The target is the proteic killer suppression protein of Pseudoxanthomonas winnipegensis.

Target sequence: MHITFADAQVRDLCEKSRAAKRHLGDDAAAILHSRLSDLSVAEGIEELPFVISMSGPEKGTIALQDGWLIECTFSSGEPGKPVKGVKIDRIRLHE

Starting antibody Fv, with VH and VL each numbered sequentially: VH: QVQLVQSGAEVVKPGASVKVSCKASGYDINLRLIHWVRQAPGQGLEWIGSIVRSYRKINYAQKFQGRATLTVDTSISTAYMELSRLRSDDTAVYYCTRLLFIDWILEMVWGKGTTVTVSS VL: DIVMTQTPLSLSVTPGQPASISCKSSQSFLHSGDDAYFSWYLQKPGQSPQSLIYKISTRESGVPDRFSGSGSGTDFTLKISRVEAEDVGVYYCGQRQGYTLTFGSGTKVEIK

Here is the predicted structure of the unmutated complex.
């Protein structure tokens, strides 16, 4: 699916390994980039090897490590059709 | 309504191979992730493997590695499980099952099963 | 390898009485909430398995509210508040981790 970002700060964490490691730590940064790689390849949420906690029709959270999580918004939830994209809204601590 | 339509019952000899089919029908015919599960008479559920379309990934339980082959023909929305070098303890009902994503809910859909009898 | 152990293996219940089924996983779930893919299945006599509960406690569409799931870590429970005749069958717990599936040994539920 196509990945977009809510702002430049979120984009930097997702695209720049050094920024992600500095902000999240090595383990959570590695999982972040693994989740993004899986999202980019998948054509449907059912293909993902990880859990998505849905908090509304389009909104989900994806757990990382060390209490970090991804908040995201999916586009096109029509039955039988591919998910068109996902917007990474925020990367935050669970607390 | 989404269904998985499996091929008919088979009786095969020890040492032969069997190929079970699983066809998607209904409003979502995309076989993005398929699991195969079997159940021997009077026994529980045993996972055989899974095939993931977009990742081009096939996963096997260790017990079936080298004997099971999973494929998907997307042109006819059909998944296949082939099991080779059959033994009498391979006698079972073989199920295909998939995840279906409807209204932001993951739901598991099961085929009706295919009985494979290995008889000498 | 994950092993899932169900107790009891069989359960004979008077109609209208509660039932409880335990499932224990040989490995704890990851800290990141992988337990969301813990599920319960019912196989009625002569039928294929059907999903009852996914993500530990979320009932599938059309599943009565007398079914409830709970648990965390390695210990999970399915409860039926009042068993009815249509609830007869074999109950399985199951776990998805990545692209693999693991099933419990099964619990047969019968009516006295």
């Amino acid at each position: 699916m196509h990945i977009t970002f809510a702002d430049a700060q979120v984009r930097d964490l997702c695209e720049k390994s050094r920024a992600a490691k500095r902000h999240l730590g090595d383990d959570a940064a590695a999982i972040l980039h693994s989740r993004l790689s899986d999202l980019s390849v998948a054509e449907g949420i059912e293909e993902l090897p990880f859990v998505i906690s849905m908090s509304g029709p389009e909104k989900g959270t994806i757990a990382l490590q060390d209490g970090w999580l991804i908040e995201c918004t999916f586009s096109s939830g029509e039955p039988g059709k591919p998910v068109k994209g996902v917007k990474i809204d925020r990367i935050r601590l669970h607390e | 309504q989404v269904q998985l339509v499996q091929s008919g019952a088979e009786v095969v000899k020890p040492g032969a191979s069997v190929k079970v089919s699983c066809k998607a029908s209904g409003y979502d015919i995309n076989l993005r992730l398929i699991h195969w599960v079997r159940q021997a008479p009077g026994q529980g559920l045993e996972w055989i493997g899974s095939i993931v379309r977009s990742y081009r990934k096939i996963n096997y339980a260790q017990k079936f590695q080298g004997r099971a082959t999973l494929t998907v023909d997307t042109s006819i929305s059909t998944a296949y499980m082939e099991l080779s070098r059959l033994r009498s303890d391979d006698t079972a009902v073989y199920y295909c099952t998939r995840l279906l994503f409807i209204d932001w809910i993951l739901e598991m859909v099961w085929g009706k099963g295919t009985t494979v009898t290995v008889s000498s | 390898d994950i092993v899932m152990t169900q107790t009891p293996l069989s359960l004979s219940v008077t109609p209208g009485q509660p039932a409880s089924i335990s499932c224990k996983s040989s490995q704890s779930f990851l800290h990141s909430g992988d337990d969301a893919y813990f599920s319960w299945y019912l196989q009625k006599p002569g039928q294929s398995p059907q999903s009852l509960i996914y993500k530990i406690s979320t009932r599938e569409s059309g599943v009565p509210d007398r079914f409830s799931g709970s648990g965390s870590g390695t210990d999970f429970t399915l409860k039926i508040s009042r068993v009815e005749a249509e609830d007869v069958g074999v109950y399985y717990c199951g776990q998805r981790q990545g692209y693999t599936l693991t099933f419990g040994s099964g619990t047969k539920v019968e009516i006295k």

Nothing here rests on measurement: every structure and every effect on binding is a computed prediction.

## Step 1: VH 27, 53 and 55

What do VH Y27W, R53F and Y55R do together?

Predicted binding is reduced, so the starting design remains the parent sequence. VH Phe53 cannot keep the arginine's salt bridge to target Glu43. VH Arg55 pairs with target Asp38, but gives up the tyrosine's hydrogen bond to that residue's backbone and its packing against Ala42 and Glu47. VH Trp27 only grazes target Gly80. The new salt bridge apparently cannot offset these losses.

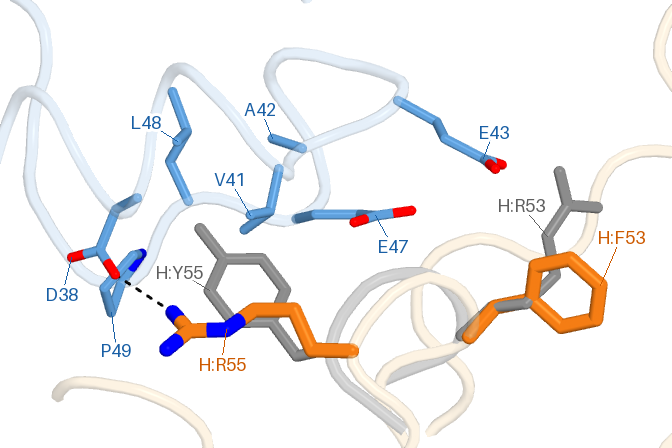
VH Y55R and R53F near target Asp38, Glu43 and Glu47, with old side chains gray, new ones orange and target residues blue. Each close-up shows one of several predicted models, with close polar atoms joined by dashes; a bond that most other predictions lack is treated as absent in the text.

## Step 2: VL 31 and 32

How do VL H31S and S32D fare in CDR-L1?

The variant scores above the start and becomes the parent sequence. VL Ser32 only brushes target Leu64 beforehand, and neither new residue holds a lasting contact, so the contacts do not explain the gain.

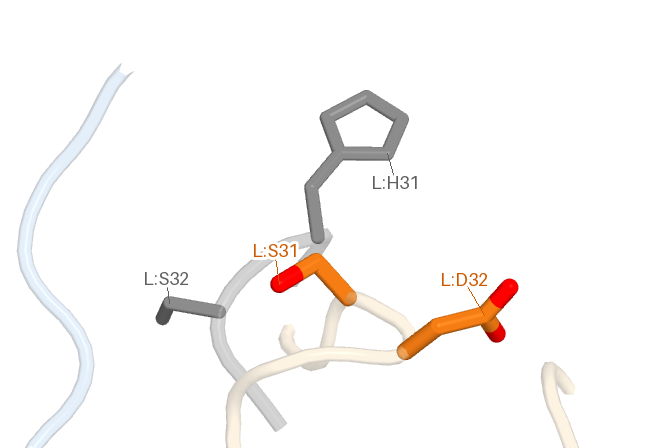
VL H31S and S32D, with the old binder superimposed on the new pose.

## Step 3: VH 32 and VL 35

What follows from VH R32F with VL D35V?

Predicted binding is greatly reduced, and both are dropped. VH Arg32, in CDR-H1, lies against target Glu43, Glu46 and Glu47 and forms a salt bridge with Glu46. With uncharged phenylalanine the binder sits differently, placing the ring against target Asp38, Val41, Ala42, Glu47 and Pro49. Lost charge pairing is a likely cause, although VL Val35 also loses a faint contact with target Val51.

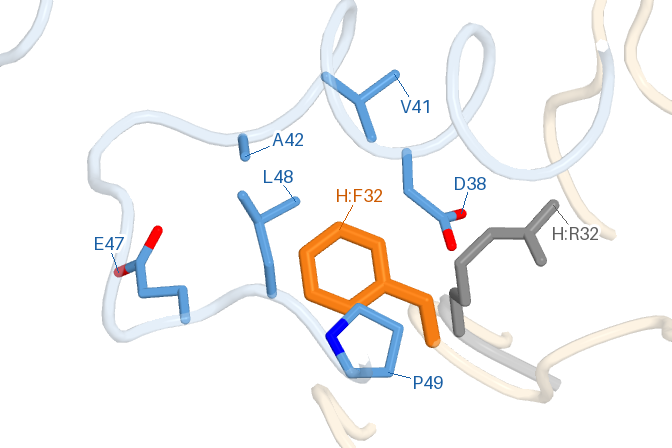
VH R32F with target Asp38, Val41, Ala42, Glu47 and Pro49.

## Step 4: VH 32, 54 and 104

Do VH R32M, S54Y and W104L help or hurt?

They are expected to hurt considerably, and the parent sequence stays. The variant cannot be placed reliably on the target. It removes the charge of VH Arg32, the small VH Ser54 that hydrogen-bonds to target Glu47, and the broad VH Trp104 ring lying against target Met54, Pro57 and Phe74. Any of these could matter.

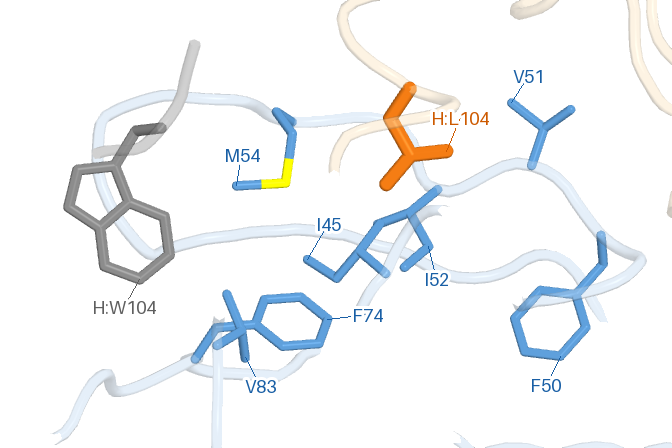
VH W104L, overlaid on the earlier pose, near target Ile52, Met54 and Phe74.

## Step 5: VH 27, VL 37 and VL 99

What happens when tyrosines are replaced through VH Y27W, VL Y37A and VL Y99L?

The variant scores far below the parent sequence and is discarded. Its binding geometry is uncertain. In the parent, VL Tyr37 rests on target Val51, while VL Tyr99 covers target Pro49 and hydrogen-bonds to the Glu47 backbone. Smaller aliphatic side chains plausibly leave this stretch poorly covered.

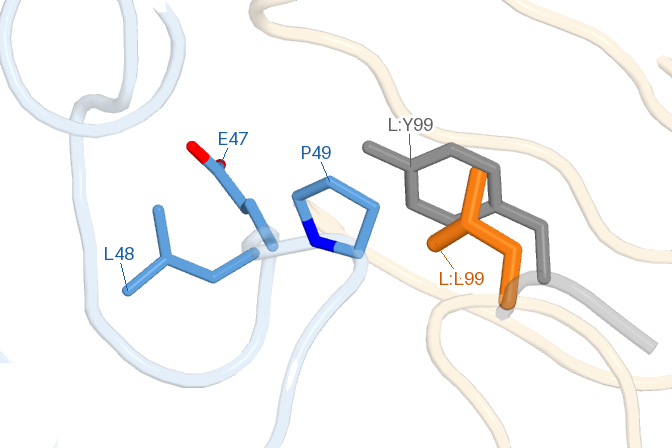
VL Y99L beside target Glu47, Leu48 and Pro49.

## Step 6: VH 101, VH 104 and VL 99

What comes of the aromatic exchanges VH F101Y, VH W104Y and VL Y99W?

Predicted binding is improved, and all three are carried forward. In CDR-H3, VH Tyr101 keeps target Ile45 and adds Met54, while the smaller VH Tyr104 settles on Gly56 and Pro57. VL Trp99, whose ring can also donate a hydrogen bond, preserves the contacts with target Pro49 and the Glu47 backbone. The rings may fit better collectively, but none can be credited alone.

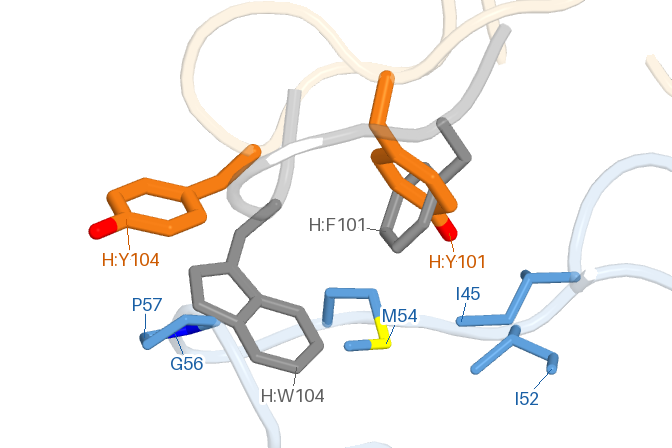
VH F101Y and W104Y with target Ile45, Met54, Gly56 and Pro57.

## Step 7: VH 55

What does removing a hydroxyl through VH Y55F do?

This substitution is predicted to strengthen binding and joins the parent sequence. Hydrogen bonding to target Asp38 disappears, yet the CDR-H2 ring still lies against Asp38, Val41, Ala42 and Glu47. Packing therefore seems to be what counts here; the hydroxyl's bonds may not repay the cost of taking it out of water.

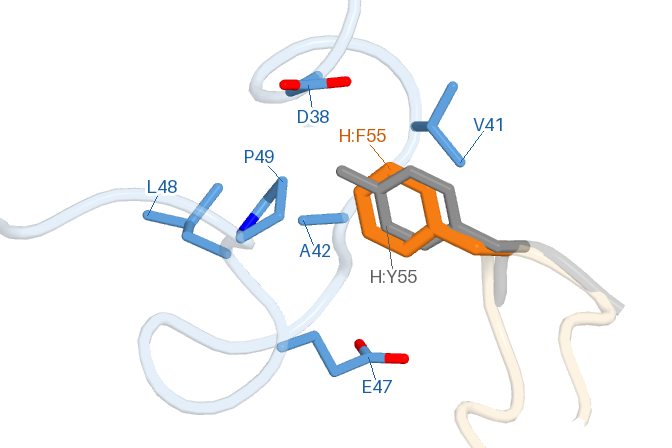
VH Y55F with target Asp38, Val41, Ala42 and Glu47.

## Step 8: VH 32

How does VH R32W fare on its own?

The predicted effect is strongly negative, so arginine stays. No dependable arrangement emerges for the complex. Tryptophan offers bulk but no charge to pair with target Glu46, and this isolated substitution suggests that the acidic patch favors a flexible, positive side chain.

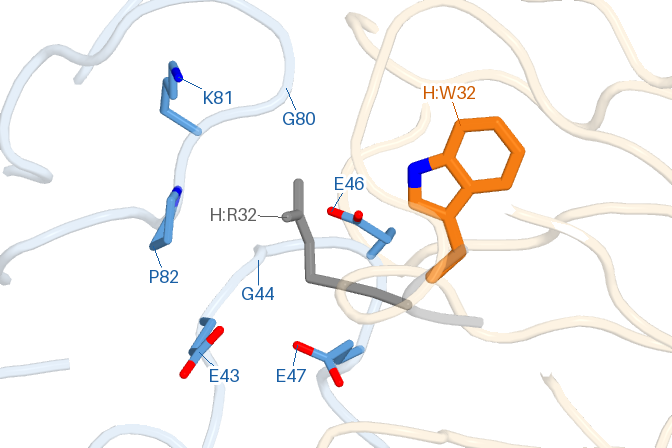
VH R32W, overlaid on the earlier pose, near target Glu43, Glu46 and Glu47.

## Step 9: VH 28 and 55

What is the effect of VH D28R with F55G?

The pair is predicted to weaken binding sharply and is not kept. VH Arg28 touches target Gly80 just as aspartate does, but VH Gly55 loses all the ring's packing. VH Arg32 also shifts its charge pairing from target Glu46 to Glu43 and Glu47. The missing ring is the likeliest cause.

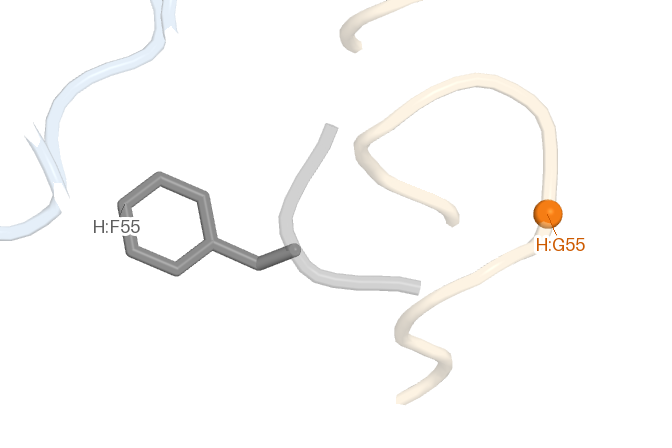
VH F55G, with the old binder superimposed on the new pose.

## Step 10: VH 32 and 55

How do the polar replacements VH R32N and F55H compare with the parent sequence?

They score far below it and are set aside. The modelled placement is too uncertain to read contacts from. Asparagine is short and neutral, unable to form the salt bridge with target Glu46, and histidine may suit target Val41 and Ala42 less well than phenylalanine.

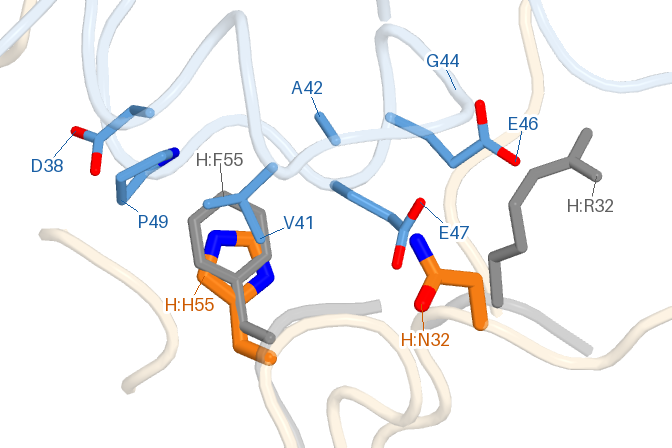
VH R32N and F55H, overlaid on the earlier pose, near target Val41, Ala42 and Glu46.

## Step 11: VH 32, 33 and 99

What do VH R32L, L33T and L99A bring?

Predicted binding is much reduced, leaving the parent sequence in place. All three original residues meet target Glu46: VH Arg32 through its salt bridge, Leu33 through packing and Leu99 only marginally. The variant has no trustworthy pose, but it probably strips away both charge and cover around that glutamate.

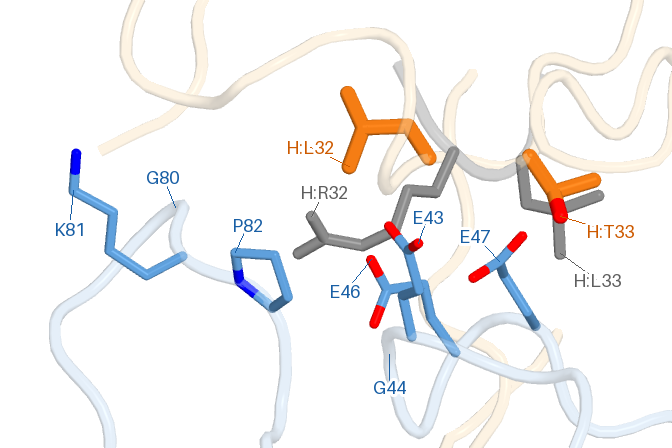
VH R32L and L33T, overlaid on the earlier pose, near target Glu43, Glu46 and Glu47.

## Step 12: VH 27 and 101

What results from VH Y27D with the reversion Y101F?

Predicted binding is essentially unchanged, and neither is adopted. VH Asp27 loses the tyrosine's contact with target Pro79. VH Phe101 keeps target Ile45 and Met54, adds Glu46 and Val83, and makes a backbone hydrogen bond to Glu46. Gains and losses may cancel, or each may matter little.

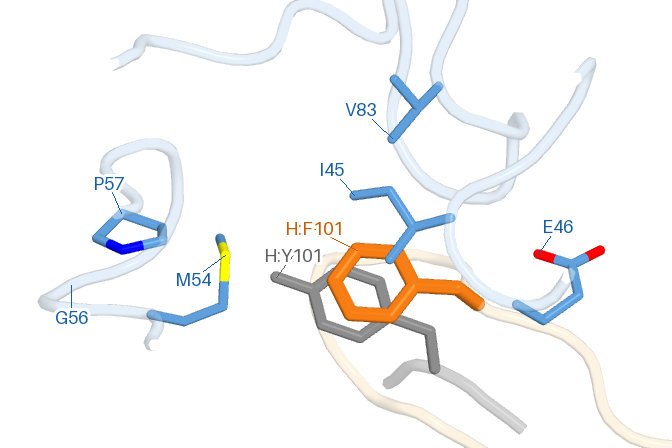
VH Y101F with target Ile45, Glu46, Met54 and Val83.

## Step 13: VH 99, VH 104 and VL 32

Where do VH L99V, VH Y104F and VL D32E leave the design?

It scores about level with the parent sequence, which is retained. VH Val99 sits against target Glu46, and VH Phe104 keeps target Pro57 while trading Gly56 for Met54 and Glu58. The longer VL Glu32 hydrogen-bonds to the backbone of target Gly67. New contacts evidently need not bring a predicted gain.

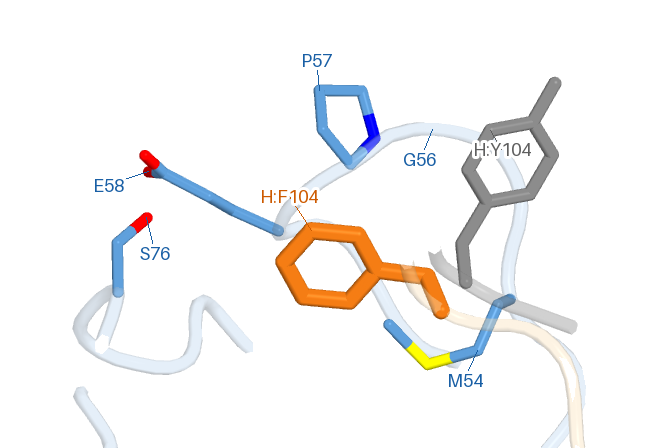
VH Y104F with target Met54, Gly56, Pro57 and Glu58.

## Step 14: VH 32, VL 36 and VL 98

What is expected of VH R32T with VL A36Y and G98I?

The combination is expected to hurt badly and is dropped. Its position on the target is unresolved. Threonine cannot replace the salt bridge to target Glu46, which may be explanation enough. VL Ala36 and Gly98 skim target Val51 and Pro49, respectively, so bulkier residues there could also crowd the interface.

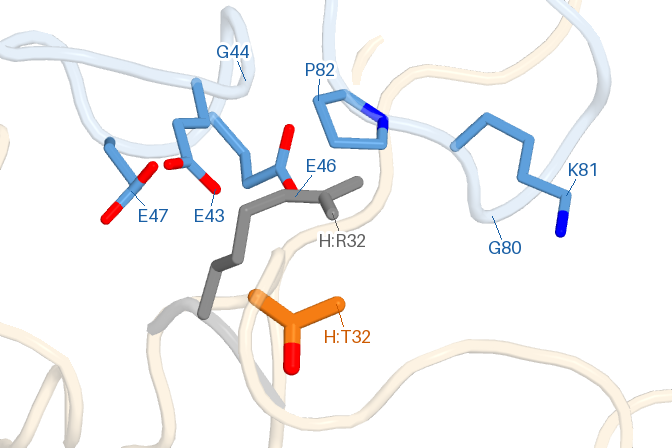
VH R32T, overlaid on the earlier pose, near target Glu43, Glu46 and Glu47.

## Step 15: VH 100 and VL 60

How does VH L100I fare alongside VL E60V?

The predicted effect is positive, and both are kept. Neither position, in CDR-H3 and CDR-L2 respectively, steadily touches the target before or after, so direct contacts offer no explanation. Altered loop shape or less negative charge against an acidic site are only possibilities.

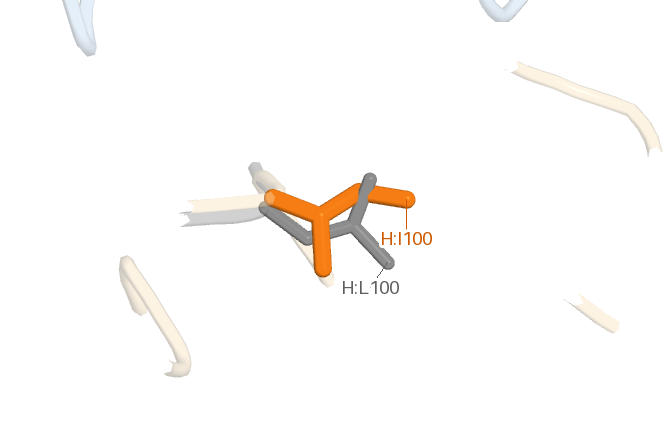
VH L100I in close-up.

## What the target wants from a binder

The best design comes from step 15 and scores far above the start. It carries VH Y55F, L100I, F101Y and W104Y, with VL H31S, S32D, E60V and Y99W, and its interface is modelled with confidence.

Final sequence: VH: QVQLVQSGAEVVKPGASVKVSCKASGYDINLRLIHWVRQAPGQGLEWIGSIVRSFRKINYAQKFQGRATLTVDTSISTAYMELSRLRSDDTAVYYCTRLIYIDYILEMVWGKGTTVTVSS VL: DIVMTQTPLSLSVTPGQPASISCKSSQSFLSDGDDAYFSWYLQKPGQSPQSLIYKISTRVSGVPDRFSGSGSGTDFTLKISRVEAEDVGVYYCGQRQGWTLTFGSGTKVEIK

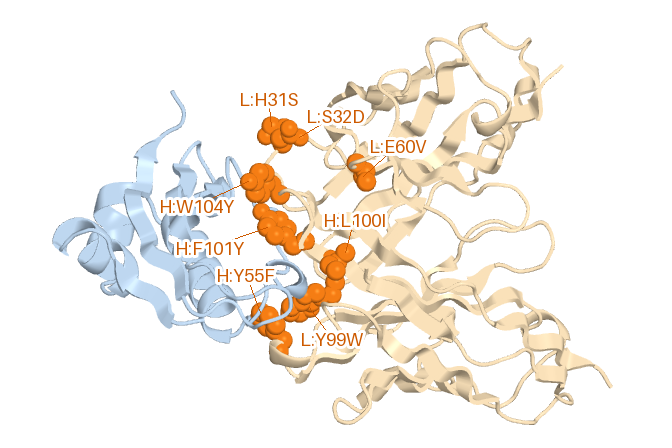
The final complex, with the target pale blue, the binder pale orange and side chains that differ from the start as orange spheres.

The predictions favor arginine at VH 32, paired with target Glu46, and a nonpolar aromatic ring at VH 55 against target Val41 and Ala42, where phenylalanine scores above tyrosine. Single substitutions support both preferences.

On the less direct evidence of combined substitutions, they favor a small hydrogen-bonding residue at VH 54 for target Glu47, and aromatics at VL 37 and VL 99 over target Val51 and Pro49. Rings at VH 101 and VH 104 cover target Ile45, Met54 and Pro57, with either tyrosine or phenylalanine apparently tolerated.

The predictions argue against neutral residues at VH 32, against glycine, histidine or arginine at VH 55, and against trading the interface's aromatic rings for smaller aliphatic side chains.